The starting design is a nanobody (VHH) directed at the toxin CcdB from Alphaproteobacteria, and the modelling finds no reliable way for it to sit on that target. No experimental measurements are used here: all structures and binding effects are computational predictions.

Target sequence: MARFDVYRDPRGSENLLLDVQADLLDQFDTRVAVPLLPHQPATAPVKRLNPVFIIDERRYVMHTQLMLAVPAGVLKVRVANLALHRDEITAALDLLFQGF

Starting nanobody: QVQLVETGGGLVQPGGSLKLSCAASGSISRLYIMGWYRQAPGKQRELVATMDDYGNIASEDSVKGRFTISRDNAKNTVYLQMNSLKPEDTAVYYCNAMKTAWDSDDYWGQGTQVTVSS

The predicted pose of the binder on its target:
């Protein structure tokens, strides 16, 4: 598993989980992940905090503020890697933790 | 300020084809997502197809296999090839653009009418 890998929700929802934990930290039994929720047209993402990505022919919103730790063993079905979007992802994380 | 201008709408018989074009002006940088929405009378505006600047596509199930989205990033232009048109495809088609992944302010064109009838 690698940083920015995207997994299906192990609970079977339509959400995805984005692994944001650095690869140097792969020895732990947990990963810090951020939910990606299907984009609802009636809602506006929070600027910078909640970037939009197209994955598997659907639009998803990164809900950075809802990040969580998950057991590494539940991250089984990998569907994408968002490394091409690292600048957007890291800027969202920086906004959450540092405010800039 | 980004401005979007749609062309290519019109009247066509069922089973026919149209190609929509949307050119963006007022931006020197490539737009992140460009695409198409449509609105039939009395209905909410719905996604038809969008494409990001890496070529990832999101589209509505009812148009998959019939409509093809493409982009010319050098021209900031998005196209929609519509084949096997049905009366249910009758709507005003709007070009939409998202300048960056973070921009909650979408840009919209004025719309072009597509009518599919015998």
């Amino acid at each position: 598993m690698a940083r920015f890998d995207v997994y299906r929700d192990p609970r079977g929802s339509e959400n995805l989980l984005l692994d944001v934990q650095a690869d140097l930290l792969d020895q732990f039994d947990t990963r810090v992940a951020v939910p990606l929720l299907p984009h609802q047209p009636a809602t506006a993402p929070v600027k910078r905090l909640n970037p939009v990505f197209i994955i598997d022919e659907r639009r998803y919103v990164m809900h950075t503020q809802l990040m969580l730790a998950v057991p590494a063993g539940v991250l089984k079905v990998r569907v994408a890697n968002l490394a091409l979007h690292r600048d957007e992802i890291t800027a969202a994380l920086d906004l959450l933790f540092q405010g800039f | 300020q980004v401005q979007l201008v749609e062309t290519g709408g019109g009247l066509v018989q069922p089973g026919g084809s149209l190609k929509l074009s949307c050119a963006a002006s007022g931006s020197i940088s490539r737009l992140y997502i460009m695409g198409w929405y449509r609105q039939a009378p009395g209905k909410q505006r719905e996604l038809v197809a969008t494409m990001d600047d890496y070529g990832n596509i999101a589209s509505e199930d009812s148009v998959k296999g019939r409509f093809t989205i493409s982009r010319d990033n050098a021209k900031n232009t998005v196209y929609l090839q519509m084949n096997s048109l049905k009366p249910e495809d009758t709507a005003v088609y709007y070009c939409n653009a998202m300048k960056t992944a973070w921009d909650s302010d979408d840009y919209w064109g004025q719309g072009t009418q597509v009518t599919v009838s015998s």

Residues are numbered sequentially along each chain, not by an antibody scheme. Each mutation is made in the nanobody and compared with the working design, the best one so far.

Trial 1 makes Y32->G in CDR1, and the predicted effect is negative. Glycine removes an aromatic side chain and loosens the backbone, either of which could matter. Neither version settles into a dependable pose, however, so no particular contact can be blamed. Tyrosine stays.

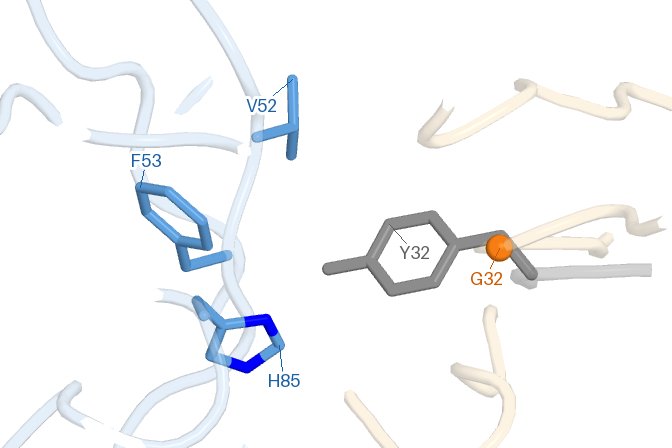
Y32->G near target V52, F53 and H85, with the old side chain in gray, the new one in orange and the target's residues in blue. Throughout, dashed lines are the polar contacts of just the one model drawn; some don't hold up in repeat predictions, and the text doesn't count them.

In trial 2, A58->S in CDR2 is predicted to destabilize the complex. The added hydroxyl makes a small nonpolar side chain polar, but the placement is uncertain both before and after, so contacts offer no explanation. The starting sequence remains the working design.

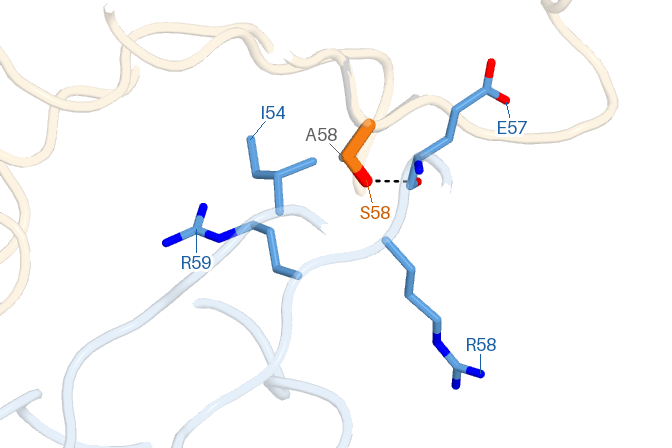
A58->S with target I54, E57, R58 and R59.

Trial 3 introduces W102->S in CDR3, which is predicted to stabilize the complex. A well-defined pose now appears, in which the backbone of binder S102 hydrogen-bonds to the backbone of target R48. That bond needs no particular side chain, so the likely benefit is the removal of a bulky indole that kept the two main chains from meeting. The mutation is carried forward.

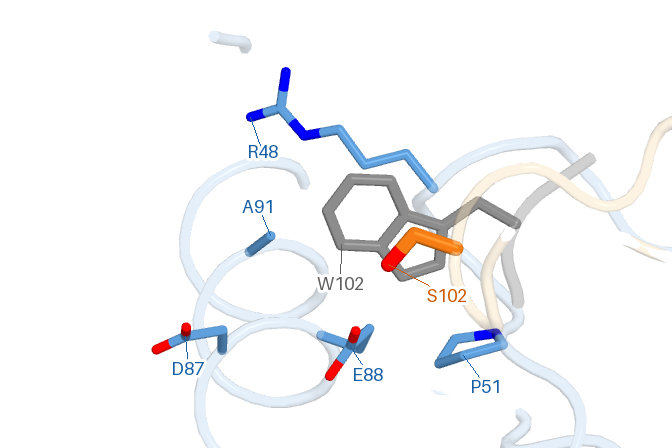
W102->S with target R48, P51, D87, E88 and A91.

For S104->Q, also in CDR3, the predicted effect in trial 4 is positive. The serine rests against target P45 and hydrogen-bonds to its backbone. Glutamine instead bonds to the backbone of target N50 and lies against target V52. Elsewhere, binder D103 gains contact with target K47, while binder A101 loses contact with target E88. The longer side chain seems to suit the site because its methylenes can cover a nonpolar surface while its amide reaches a backbone partner. Q104 joins the working design.

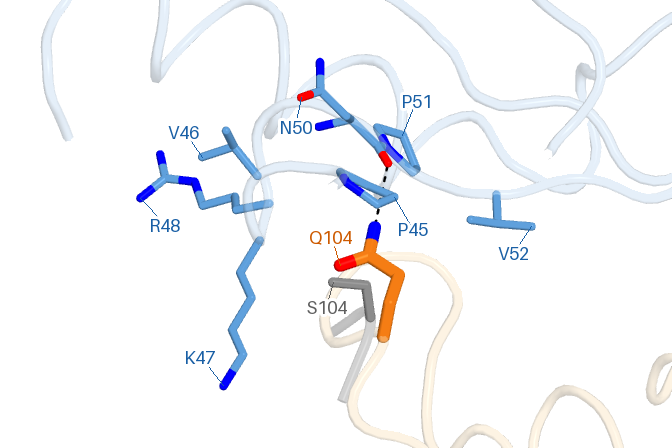
S104->Q with target P45, K47, N50 and V52 among the surrounding residues.

Trial 5 tests Y32->M, which is predicted to destabilize the complex strongly. In the working design, this CDR1 tyrosine hydrogen-bonds to the backbone of target V52 and leans on target H85. With methionine, the nanobody has no convincing placement. Methionine preserves much of the hydrophobic bulk but has neither a flat ring nor a hydroxyl. Taken with the glycine result, this suggests that the site depends on those features of tyrosine, which is retained.

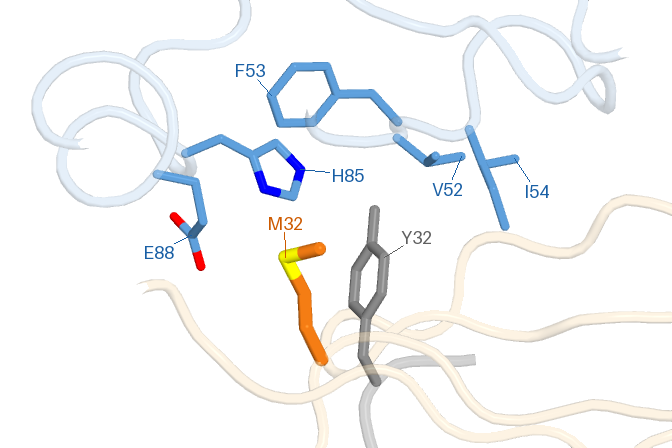
Y32->M with target V52, F53, I54, H85 and E88.

In trial 6, I33->Y in CDR1 is predicted to leave the stability of the complex essentially unchanged. The tyrosine keeps the isoleucine's contact with target I54 and adds a hydrogen bond to the backbone of target V52. Binder Y32 loses its own bond to that backbone and bonds to target H85, while binder L47 and A58 come against target R59. Binder M98 leaves target V52, and the backbone bond between binder S102 and target R48 disappears. Gains and losses apparently cancel, showing why a new hydrogen bond cannot be judged in isolation. The working design keeps I33.

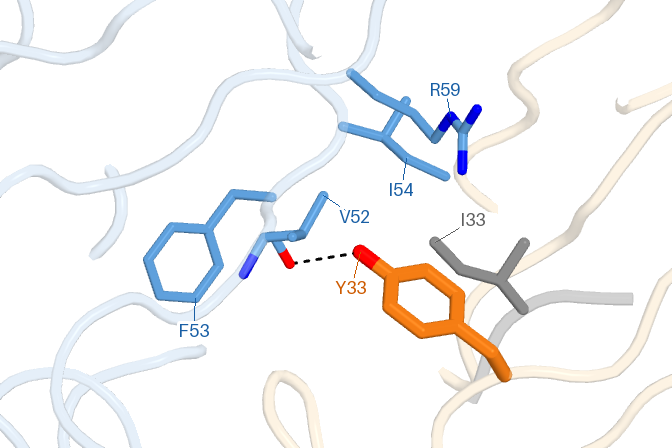
I33->Y with target V52, F53, I54 and R59.

Trial 7 brings D52->S to CDR2, with a strongly negative predicted effect. The aspartate only grazes target I54, yet the serine variant has no dependable pose. So slight a contact does not explain so large a loss. The carboxylate may help hold the CDR2 loop in shape, as aspartates in turns often do, and it stays.

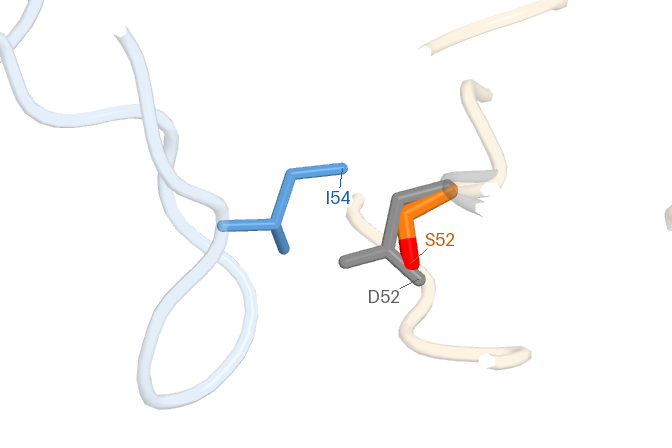
D52->S beside target I54, with the variant laid onto the earlier design's pose.

N56->S, the CDR2 mutation of trial 8, is predicted to destabilize the complex. Serine lies against target I54 just as asparagine does, and the visible loss is farther off, where binder Q104 no longer presses on target V52. A shorter side chain might shift the seating of the nanobody, although the contacts do not establish this. Asparagine is kept.

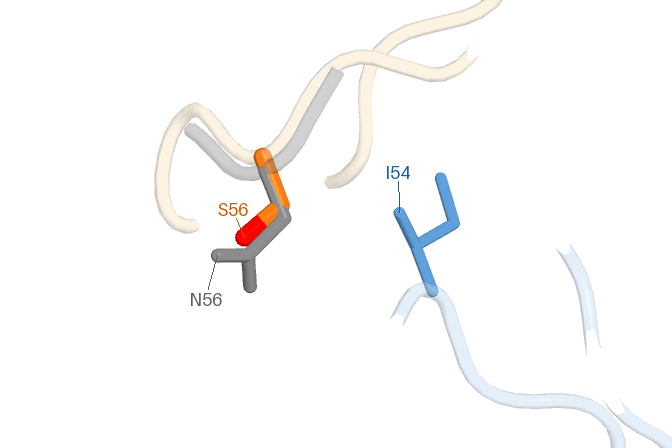
N56->S beside target I54.

Trial 9 makes A101->M in CDR3, and the predicted effect is strongly negative. The backbone of the alanine hydrogen-bonds to the backbone of target V52, in a strand, whereas the methionine variant cannot be placed with confidence. Main-chain pairing requires a close approach, and a long side chain probably finds no room there. The working design retains alanine.

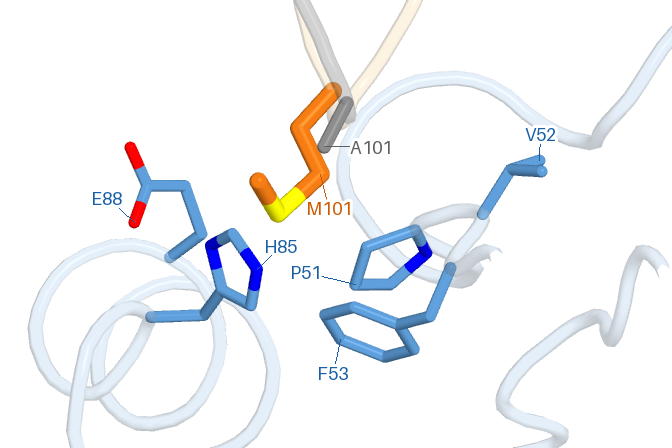
A101->M with target P51, V52, F53, H85 and E88.

In trial 10, M98->A in CDR3 is predicted to destabilize the complex. Methionine rests on target V52, while alanine makes no lasting contact with the target. Binder A101 regains target E88, but binder D103 stops packing against target K47 and binder Q104 against target V52. Since the losses spread along the loop, the methionine may support CDR3 as well as touch the target. M98 remains.

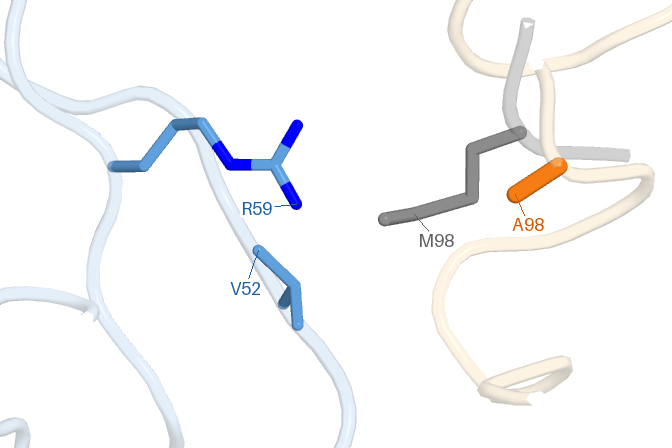
M98->A with target V52 and R59.

Trial 11 tests A58->V, which is predicted to stabilize the complex greatly. The CDR2 alanine already touches target I54 and R58, and valine extends that contact to target E57. Around it, binder D52 settles firmly against target I54 and binder I33 reaches target R59. Binder T50 hydrogen-bonds to that arginine as binder Y37 lets go of it, and binder M98 loses its contact with target V52.

The extra methyl groups plausibly fill space against the target's isoleucine and the nonpolar stems of its charged neighbors. A preference for nonpolar bulk would also fit the unfavorable serine of trial 2. V58 enters the working design.

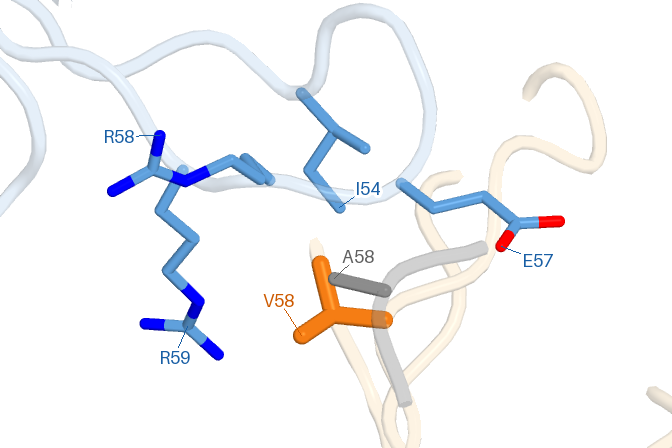
A58->V with target I54, E57, R58 and R59.

For Q104->R in trial 12, the predicted effect is strongly negative. By now the CDR3 glutamine lies against both P45 and V52 of the target and bonds to the backbone of target N50. Arginine loses the bond and merely brushes target P45, V46, N50 and V52, and a new contact between binder S102 and target R48 does not compensate. Arginine may be too long for the space that glutamine fills, and its positive charge may be unwelcome near target K47 and R48. Glutamine stays.

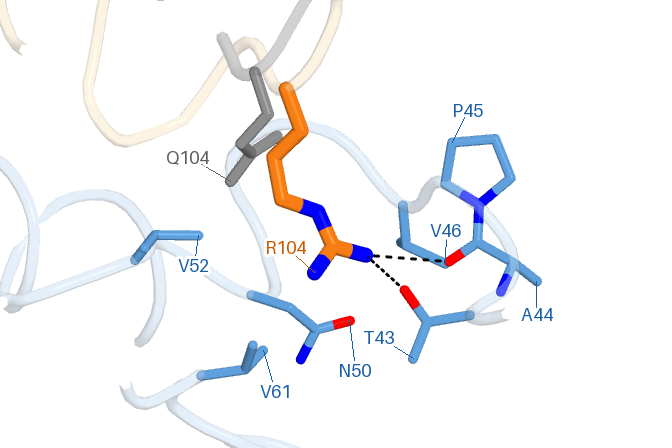
Q104->R with target P45, V46, N50 and V52 among the nearby residues.

Trial 13 introduces D52->P in CDR2, which is predicted to destabilize the complex severely. The aspartate now sits against target I54, and with proline there is no reliable pose. Proline restricts the backbone and removes its amide hydrogen, but serine, which does neither, also fares badly. The simplest inference is that both lack something the aspartate supplies, perhaps support for the loop. D52 is retained.

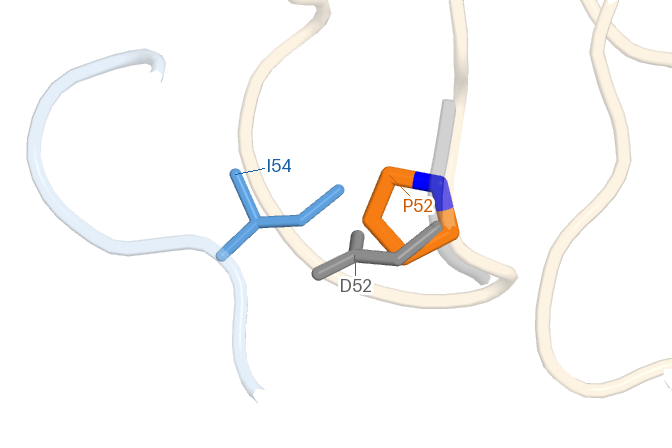
D52->P beside target I54, with the variant laid onto the earlier design's pose.

In trial 14, I33->S in CDR1 has a strongly negative predicted effect. Isoleucine contacts both I54 and R59 of the target, and the serine variant loses its defined placement. Because tyrosine is tolerated here in trial 6, the requirement seems to be a substantial, largely nonpolar side chain that can cover target I54. The working design is unchanged.

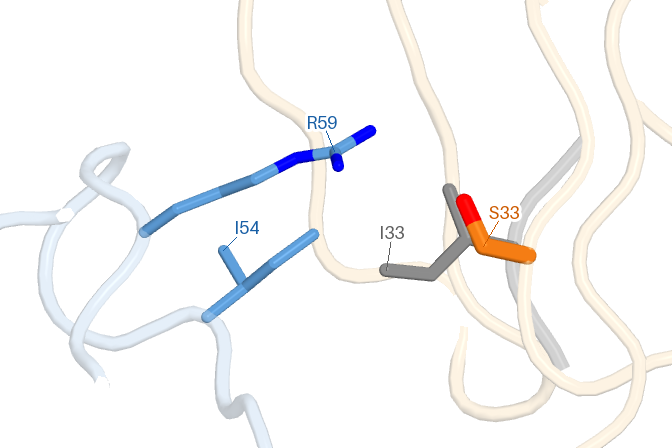
I33->S with target I54 and R59, the variant laid onto the earlier design's pose.

N56->I in trial 15 is predicted to destabilize the complex heavily. The CDR2 asparagine lies against target I54, which might seem to invite a hydrophobic partner, yet the isoleucine variant finds no trustworthy pose. Asparagine readily adopts turn conformations that are difficult for β-branched residues, so the cost may lie in the shape of the loop. N56 stays.

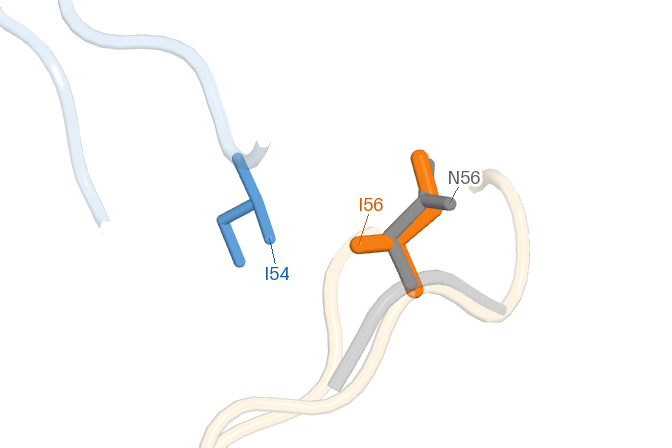
N56->I beside target I54, with the variant laid onto the earlier design's pose.

Trial 16 makes N56->V, and the predicted effect is strongly negative. The asparagine's contact with target I54 again gives way to an uncertain placement. Valine is smaller than isoleucine but likewise nonpolar and β-branched, so size alone is an unlikely cause. With serine's milder penalty in trial 8, the pattern suggests a preference for a polar, turn-friendly residue. Asparagine is kept.

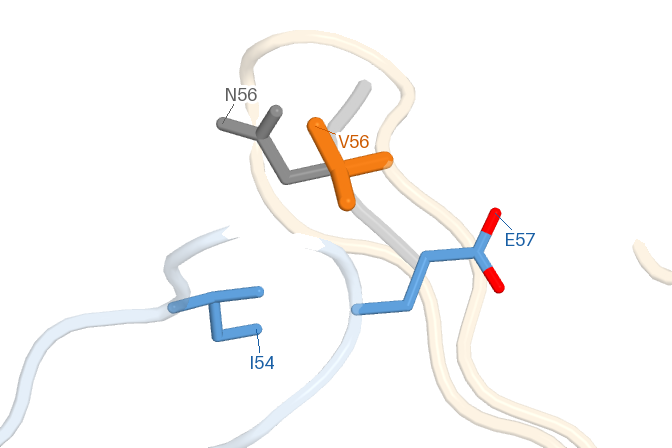
N56->V with target I54 and E57.

In trial 17, D53->T in CDR2 is predicted to stabilize the complex. Neither residue makes a lasting contact with the target, so the contacts do not account for the gain. Removing a negative charge next to binder D52 could ease repulsion within the loop, but that is conjecture. The mutation is carried forward.

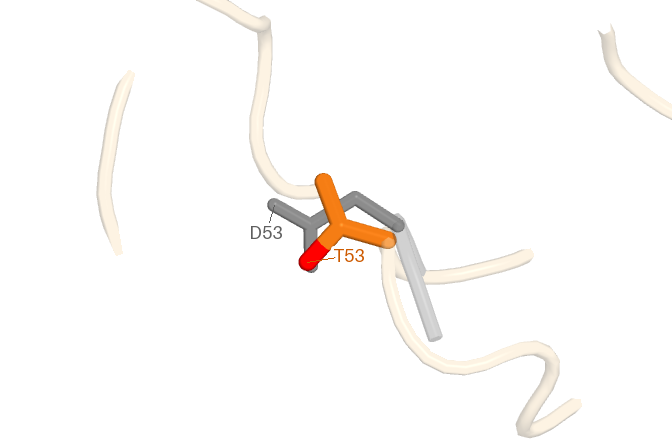
D53->T, with no target residue close enough to be drawn.

The best design overall is D53->T/A58->V/W102->S/S104->Q. Its predicted complex is far more favorable than that of the starting nanobody, and its interface is modelled with confidence.

Final nanobody: QVQLVETGGGLVQPGGSLKLSCAASGSISRLYIMGWYRQAPGKQRELVATMDTYGNIVSEDSVKGRFTISRDNAKNTVYLQMNSLKPEDTAVYYCNAMKTASDQDDYWGQGTQVTVSS

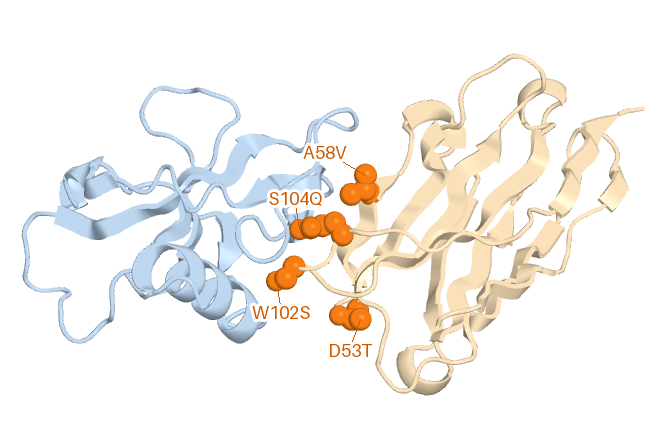
The whole final complex, with the target in pale blue, the binder in pale orange and the side chains that differ from the start as orange spheres.

The predictions favor a binder that follows the target's exposed backbone from R48 to V52 and covers the nonpolar surface around its V52 and I54. In CDR3, small residues at 101 and 102 appear to allow main-chain pairing with target V52 and R48. A neutral glutamine at binder position 104 spans target P45 and V52 and bonds to the backbone of target N50, while methionine is preferred to alanine at binder position 98. In CDR1, position 32 calls for tyrosine, which engages the target's V52 backbone and H85.

Around target I54, the modelling favors a sizeable hydrophobic residue at binder position 33 and valine at 58, with aspartate at 52, asparagine at 56 and, away from the contacts, threonine at 53. Further modelled contacts complete the interface, although no trial mutates these residues: binder Y54 lies against target L84 and H85, binder T50 bonds to target R59, binder D103 and D105 form salt bridges with target K47, and binder framework residue K64 pairs with target E57.

The predictions argue against bulky side chains at binder positions 101 and 102, arginine at 104, serine at 33 or 58, and β-branched hydrophobic residues at 56. They also argue against replacing binder Y32 or D52. Added nonpolar bulk is favored where there seems to be space to fill, and disfavored where backbones must meet or a loop may need to turn.